Mutating a helical minibinder against a Sanguibacter VOC domain-containing protein

The surface this binder covers on its target, a VOC domain-containing protein from Sanguibacter, is a largely hydrophobic stretch of strands bordered by helical and loop residues. The 86-residue binder meets it with its first two helices. Every structure and effect described here is a prediction, and none comes from measurement.

Target sequence: MIFVNLPIADVAASRSFWSTLGYSFNEQFSDENALCLVFSDSIFAMLLQRDFFQSFTDKPVVDARTSAQVLNGLAMTSRAEVDALVDAAVAAGATEPRPAQDQGFMYERGFSDLDGHDWEIMWMDPSAVEPT

Starting binder, the initial working design: SSLKAKMKRALYLLMLVLFALKHEAEEAGDSGDENVPTAAQVQEVINVGQEAMKNPTPEAMEEVMAEMAKYPGMKEALEFFKAQLQ

A model of the two together, with the target as the first chain:
């Protein structure tokens, strides 16, 4: 189980954005300072209001709109799902900084969310990842 | 700034632990082992923790600890929470 903590400017804005993308939240673990974004039963992003995120560290909190530190990958089950998610993100105010990448065995599109966090949305051909 | 910030941090980290414990308890079901918390027991602690998040005070921290102390399966979570407060 993983909780990826990301700083955000506005909990309500992030809720609207990710809800529009079709995601759900765990409301028991959400409040005015934190939004529990659910990707699966074991994968969550805790979107923390910037001042609350800052309370956990003496280091300057990075402004992801101007500095990159992490790239967050999400695997989809088809090319169509990659397109649907990224198209919805852009329609909801995200940016798409790079062209789509299609290498046959892999299809990828990225978006930068409202706070500048980078999301790499990908599909991989299941036959390309089966070998041990 | 340091005491209230410390209490908020401790509560947040505890809430992540409680989230993971609740998920495991829901997946496994009631094992009957007293050293393994049930989903209902974890939920009771979550409810007290959520109230403490609204107004973090030393008294609220004691209430969270007292709730965990009711259940043998919460012993490690209780020790973790105490360590975060110090």
């Amino acid at each position: 189980m993983i909780f990826v903590n990301l700083p955000i400017a506005d909990v309500a804005a992030s809720r609207s954005f990710w809800s529009t993308l079709g995601y759900s939240f765990n409301e028991q673990f959400s409040d005015e300072n934190a939004l529990c974004l659910v990707f699966s039963d074991s994968i969550f992003a805790m979107l923390l209001q910037r001042d609350f995120f800052q309370s956990f560290t003496d280091k300057p909190v990075v402004d992801a709109r101007t500095s990159a530190q992490v790239l967050n990958g999400l695997a989809m089950t088809s090319r169509a799902e990659v397109d649907a998610l990224v198209d919805a993100a852009v329609a909801a105010g995200a940016t798409e900084p790079r062209p789509a990448q299609d290498q046959g065995f892999m299809y990828e599109r990225g978006f930068s969310d409202l706070d500048g966090h980078d999301w790499e949305i990908m599909w991989m051909d299941p036959s390309a990842v089966e070998p041990t | 700034s340091s005491l209230k910030a410390k209490m908020k941090r401790a509560l947040y980290l505890l809430m992540l632990v409680l989230f993971a414990l609740k998920h495991e308890a829901e997946e496994a079901g009631d094992s009957g082992d007293e050293n393994v918390p049930t989903a209902a027991q974890v939920q009771e602690v979550i409810n007290v923790g959520q109230e403490a998040m609204k107004n973090p005070t030393p008294e609220a921290m004691e209430e969270v600890m007292a709730e965990m102390a009711k259940y043998p399966g919460m012993k490690e979570a209780l020790e973790f929470f105490k360590a975060q407060l110090q």

Given L18A, the mutant is expected to fall short of the working design in binding. The binder's Leu18, in helix 1, only grazes target Phe29, yet alanine leaves no reliably modelled complex. So slight a contact doesn't explain the loss.

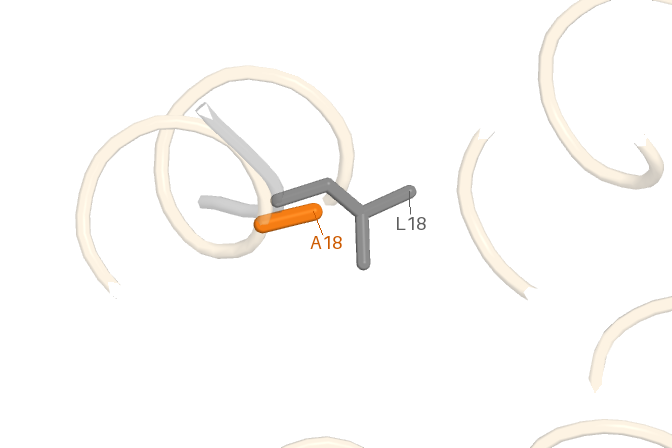
L18A is shown with the old side chain gray and the new one orange, and no target residue (blue in close-ups) is near enough to draw. Here and below, any dashes link polar atoms that lie close in one sampled model; the text goes by what most predictions agree on, which may be fewer bonds.

F19Y is worth a look, because it leaves predicted binding about where it was. The binder's Phe19, in helix 1, rests against target Phe3, Asn26, Phe29, Cys36 and Phe44. Tyrosine adds a hydrogen bond to Asn26 but loses Cys36, and binder Lys22 loses its hydrogen bond to target Gln28. These changes may cancel, and Phe19 stays.

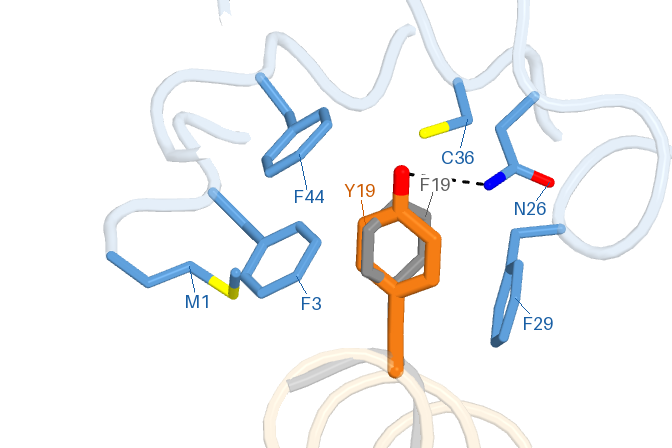
F19Y is shown with target Met1, Phe3, Asn26, Phe29, Cys36 and Phe44.

The binder bearing L18E is predicted to engage the target less tightly than the working design does. Glutamate replaces the leucine that brushes target Phe29, and no dependable binding mode emerges. Since both a small and a charged replacement do worse, Leu18 may support the binder's own packing.

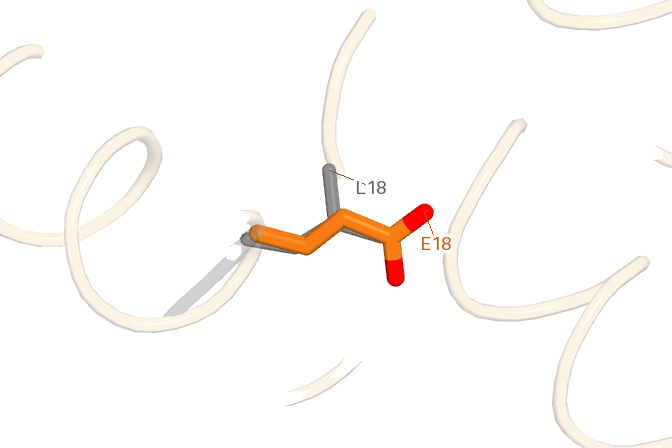
L18E is shown with no target residue close enough to draw.

Given L13W, F19Y and M53F together, the mutant is expected to bind less well than the working design, and its placement is uncertain. Beforehand, binder Leu13 in helix 1 just reaches target Phe56, and Met53 in helix 2 just reaches target Asp31. F19Y alone is neutral, so suspicion falls on the other two rings or the combination, but neither is isolated.

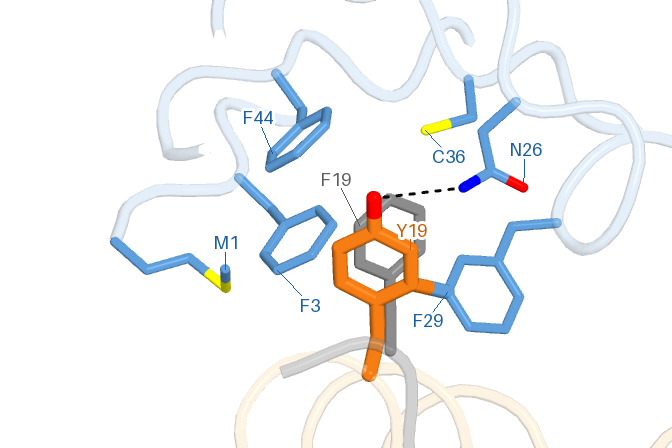
F19Y from this mutant is shown with target Met1, Phe3, Asn26, Phe29, Cys36 and Phe44.

R9L is worth a look, because it greatly impairs predicted binding. The binder's Arg9, in helix 1, lies against target Phe56, whereas the leucine mutant has no convincing bound arrangement. Arginine offers an aromatic ring both a long chain and a flat, positively charged tip, and leucine plausibly can't substitute for them.

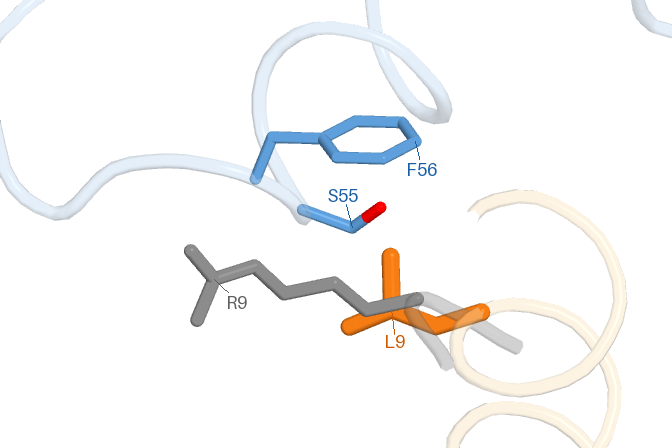
R9L is shown with target Ser55 and Phe56.

The binder bearing F19H is modelled to hold the target less tightly than the working design does, and it can't be placed with confidence. Histidine keeps a ring but is smaller and more polar, probably a poor match for target Phe3, Phe29 and Phe44.

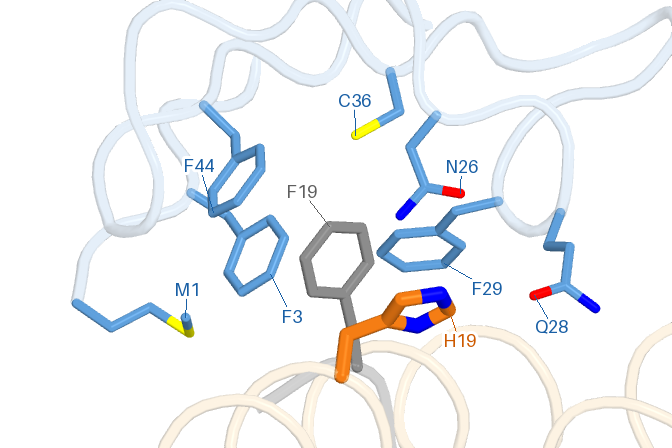
F19H is shown with target residues including Phe3, Asn26, Phe29 and Phe44.

Given F19L, the mutant is expected to roughly equal the working design in binding. Leucine keeps target Phe3, Phe29 and Phe44 but gives up Asn26 and Cys36, while binder Gln50 loses its hydrogen bond to the backbone of target Gln28. Hydrophobic contact with the rings seems enough in this background, but with no gain the mutation isn't kept.

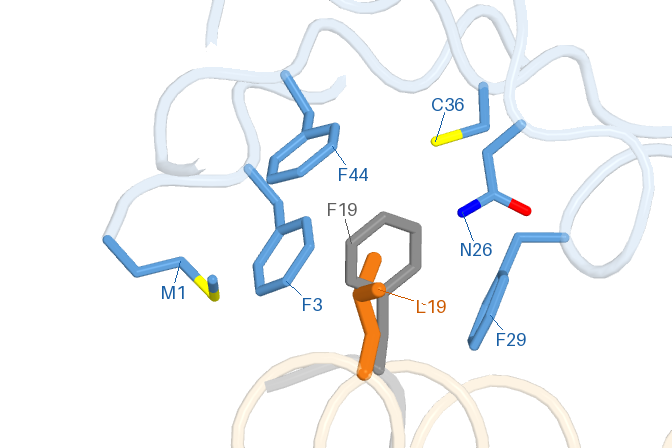
F19L is shown with target Met1, Phe3, Asn26, Phe29, Cys36 and Phe44.

A20L deserves a look, because it weakens computed binding. The binder's Ala20, in helix 1, makes only glancing contact with target Met1, and leucine yields no trustworthy complex. Crowding is possible, though the contacts don't establish it.

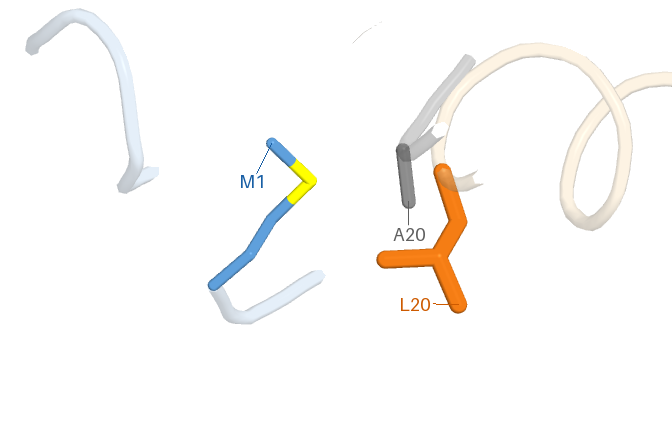
A20L is shown with target Met1.

The binder bearing Q50N is predicted to engage the target more tightly than the working design does. Its Gln50, in helix 2, leans on target Gln28 and hydrogen-bonds to that residue's backbone, while asparagine keeps only the hydrogen bond. No new contact explains the gain, but a shorter amide may give up less freedom in making the same bond. Q50N joins the working design.

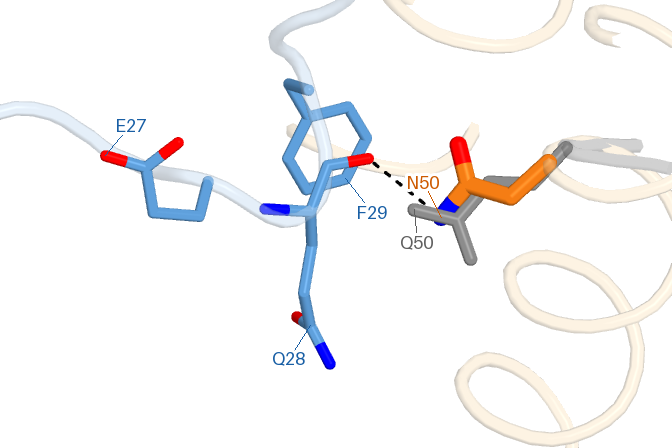
Q50N is shown with target Glu27, Gln28 and Phe29.

Given F19M, I46A and A52K, the mutant is expected to fall short of this new working design. Binder Met19 keeps the target phenylalanines and picks up Cys36, but loses Met1 and Asn26, both of which Phe19 now touches. In helix 2, Ala46 still meets target Phe29, and position 52 has no lasting target contact either way. Binder Leu18 gains contact with Phe29, while Asn50 loses its backbone bond. No single mutation can be blamed.

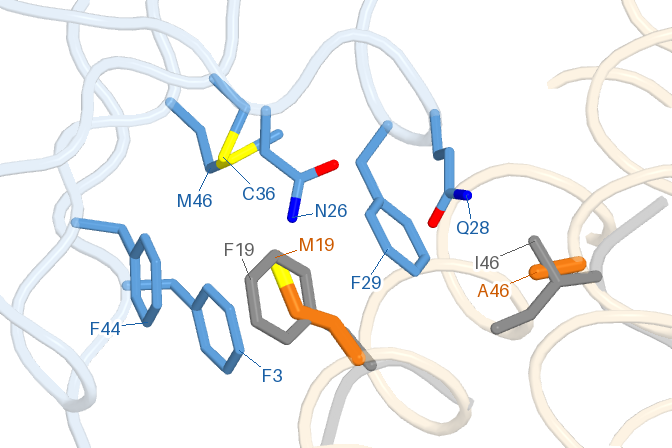
F19M and I46A are shown with target residues including Phe3, Phe29, Cys36 and Phe44.

L16F is worth a look, because it severely impairs predicted binding. The binder's Leu16, in helix 1, nestles against the target's strand residues Phe3 and Met46. With phenylalanine there is no reliable complex, which suggests that a rigid ring doesn't fit the space leucine fills.

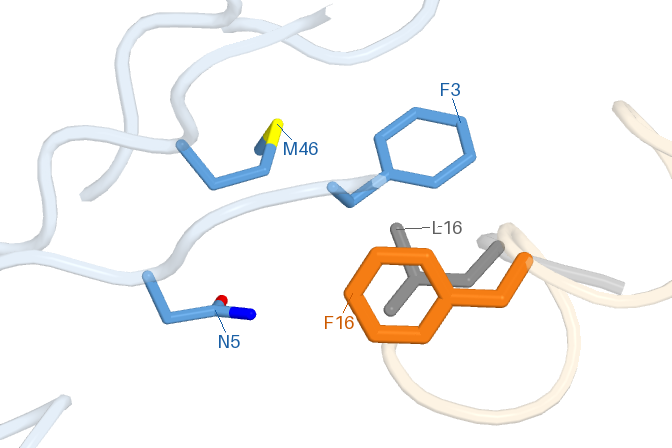
L16F is shown with target Phe3, Asn5 and Met46.

The binder bearing F19S is computed to engage the target far less tightly than the working design does, with no clear binding mode. Small, polar serine presumably leaves bare the patch that Phe19 covers, made of target Met1, Phe3, Asn26, Phe29 and Phe44.

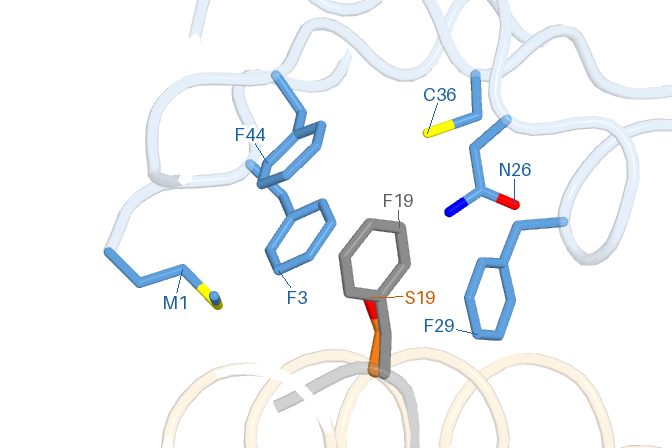
F19S is shown with target Met1, Phe3, Asn26, Phe29, Cys36 and Phe44.

Given Y12W, the mutant is expected to fall far short of the working design in binding. The binder's Tyr12, in helix 1, hydrogen-bonds to target Asn5 and sits among Met46, Leu48, Phe52 and Phe56. The tryptophan mutant can't be positioned reliably, perhaps because its ring is larger and lacks the hydroxyl.

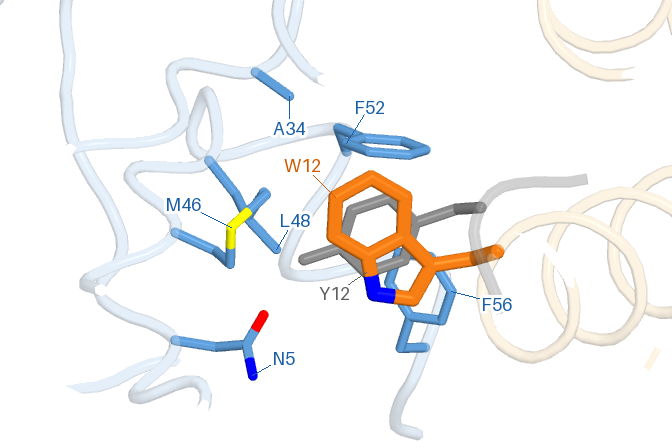
Y12W is shown with target Asn5, Ala34, Met46, Leu48, Phe52 and Phe56.

M15F merits a look, because it sharply reduces modelled binding. At this helix 1 position both side chains contact target Phe29, but in the mutant, binder Asn50 loses its bond to the backbone of target Gln28. The stiffer ring may disturb how the binder sits against that loop.

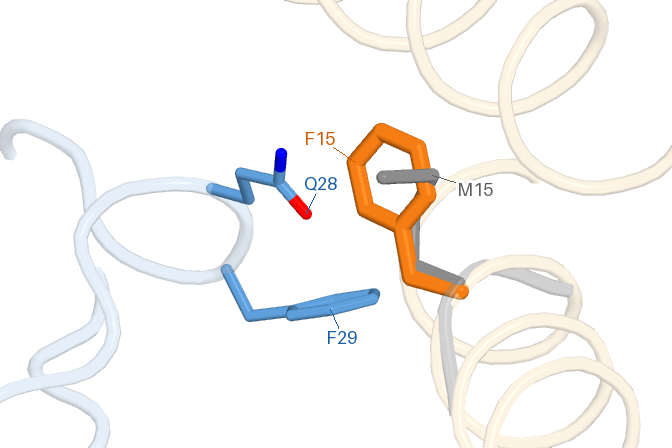
M15F is shown with target Gln28 and Phe29.

The binder bearing M53R is predicted to engage the target more tightly than the working design does. Where methionine hardly reaches the target's loop residue Asp31, arginine forms a salt bridge with it. Binder Ile46 also gains contact with target Gln28, although binder Lys22 and Gln43 lose their hydrogen bonds to it. The charge pair apparently outweighs those losses, and M53R is carried forward.

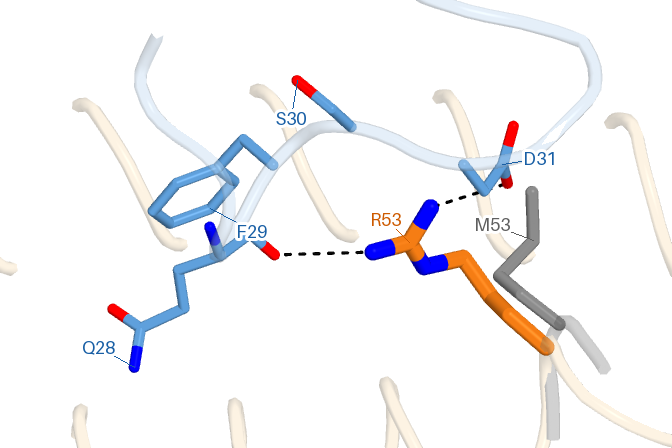
M53R is shown with target Gln28, Phe29, Ser30 and Asp31.

Given A5E, the mutant is expected to bind about as well as the working design. Neither residue at this early helix 1 position touches the target consistently, and binder Ile46 loses its contact with target Gln28 at no evident cost. The working design is unchanged.

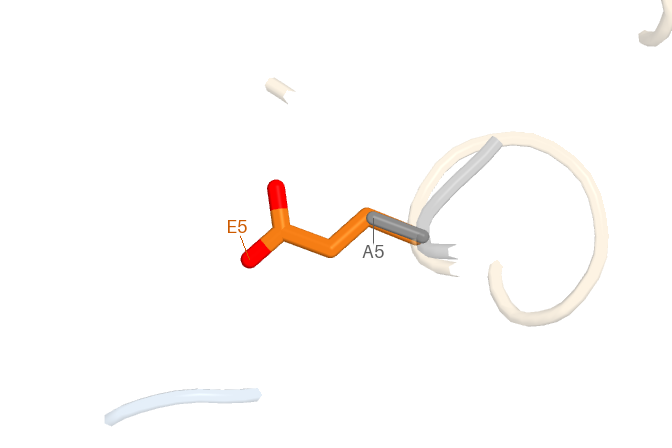
A5E is shown with no target residue close enough to draw.

The combination of A5E, K22R and M68L is worth a look, because it improves predicted binding. The binder's Lys22, in helix 1, by now only skims target Gln28, whereas arginine hydrogen-bonds to it and lies against Phe29. Binder Glu5 meets target Ser55 this time, position 68 in helix 3 has no steady target contact before or after, and Ile46 again loses Gln28. With A5E neutral alone, Arg22 is a plausible contributor, but it isn't tested separately. All three enter the working design.

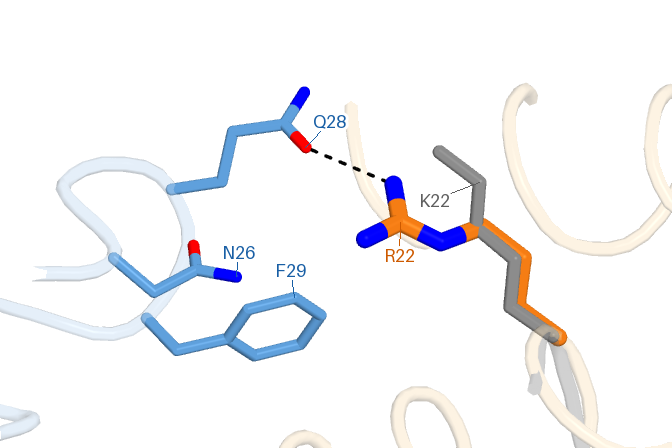
K22R is shown with target Asn26, Gln28 and Phe29.

The binder bearing F19L, now in this updated background, is predicted to engage the target less tightly than the working design does. Leucine again keeps the target phenylalanines, but loses Met1 and Asn26. Binder Arg22 comes off target Phe29, while binder His23 gains target Asp41. The same mutation is neutral in the starting binder, so its cost may depend on neighbours such as Arg22.

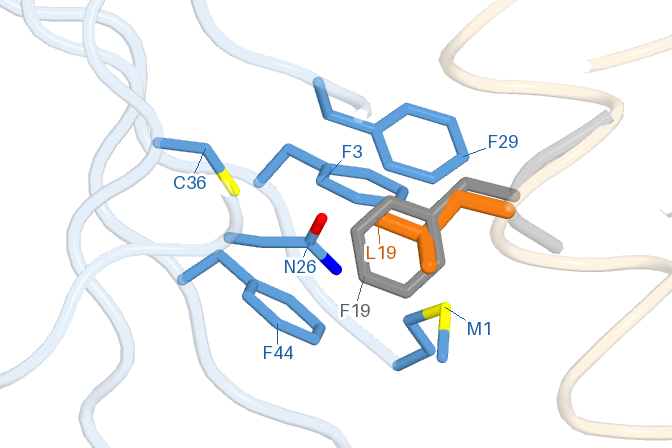
F19L is shown with target Met1, Phe3, Asn26, Phe29, Cys36 and Phe44.

Given A20W, R22K and Q43T, the mutant is expected to fall far short of the working design in binding. Binder Lys22 keeps the hydrogen bond to target Gln28 but loses Phe29. Like the residues they replace, Trp20 only grazes target Met1 and Thr43, in helix 2, only grazes Gln28, which binder Ile46 touches again. These modest shifts don't explain so large a drop, and the mutations' effects can't be separated.

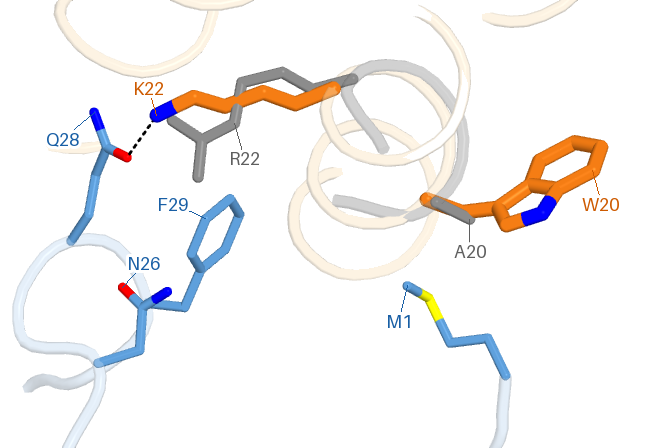
R22K and A20W are shown with target Met1, Asn26, Gln28 and Phe29.

The best design overall carries A5E, K22R, Q50N, M53R and M68L. It is predicted to bind far better than the starting binder, with a confidently modelled interface.

Final sequence: SSLKEKMKRALYLLMLVLFALRHEAEEAGDSGDENVPTAAQVQEVINVGNEARKNPTPEAMEEVMAELAKYPGMKEALEFFKAQLQ

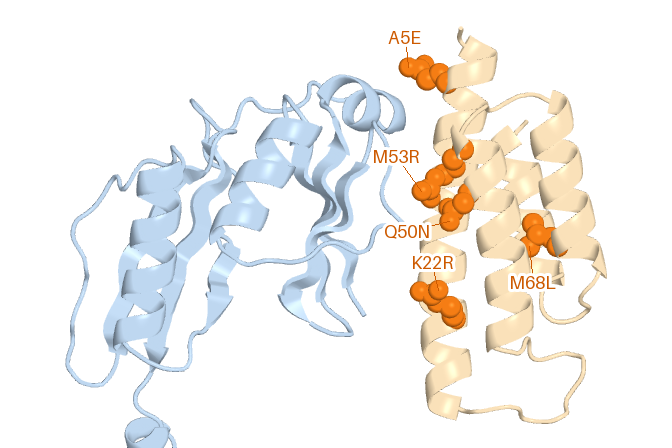
The final complex is shown with the target pale blue, the binder pale orange and the side chains that differ from the start as orange spheres.

The predictions favor a first helix whose side chains closely fit the target's hydrophobic surface. That means Arg9 against target Phe56, Tyr12 bonding to target Asn5 amid nonpolar neighbours, flexible Met15 on target Phe29, and Leu16 on target Phe3 and Met46. Position 19 wants a large, mostly nonpolar side chain. Phenylalanine is the safest choice, with tyrosine and leucine matching it in the starting binder and leucine falling behind later.

Along the target's loop from Gln28 to Asp31, they favor polar partners of suitable reach: a short amide at binder position 50 for the backbone, arginine at 53 for Asp31, and probably arginine at 22 for Gln28 and Phe29. They disfavor bulkier rings at 12, 15 and 16, leucine at 9 or 20, serine or histidine at 19, and alanine or glutamate in place of Leu18, even though that leucine scarcely meets the target.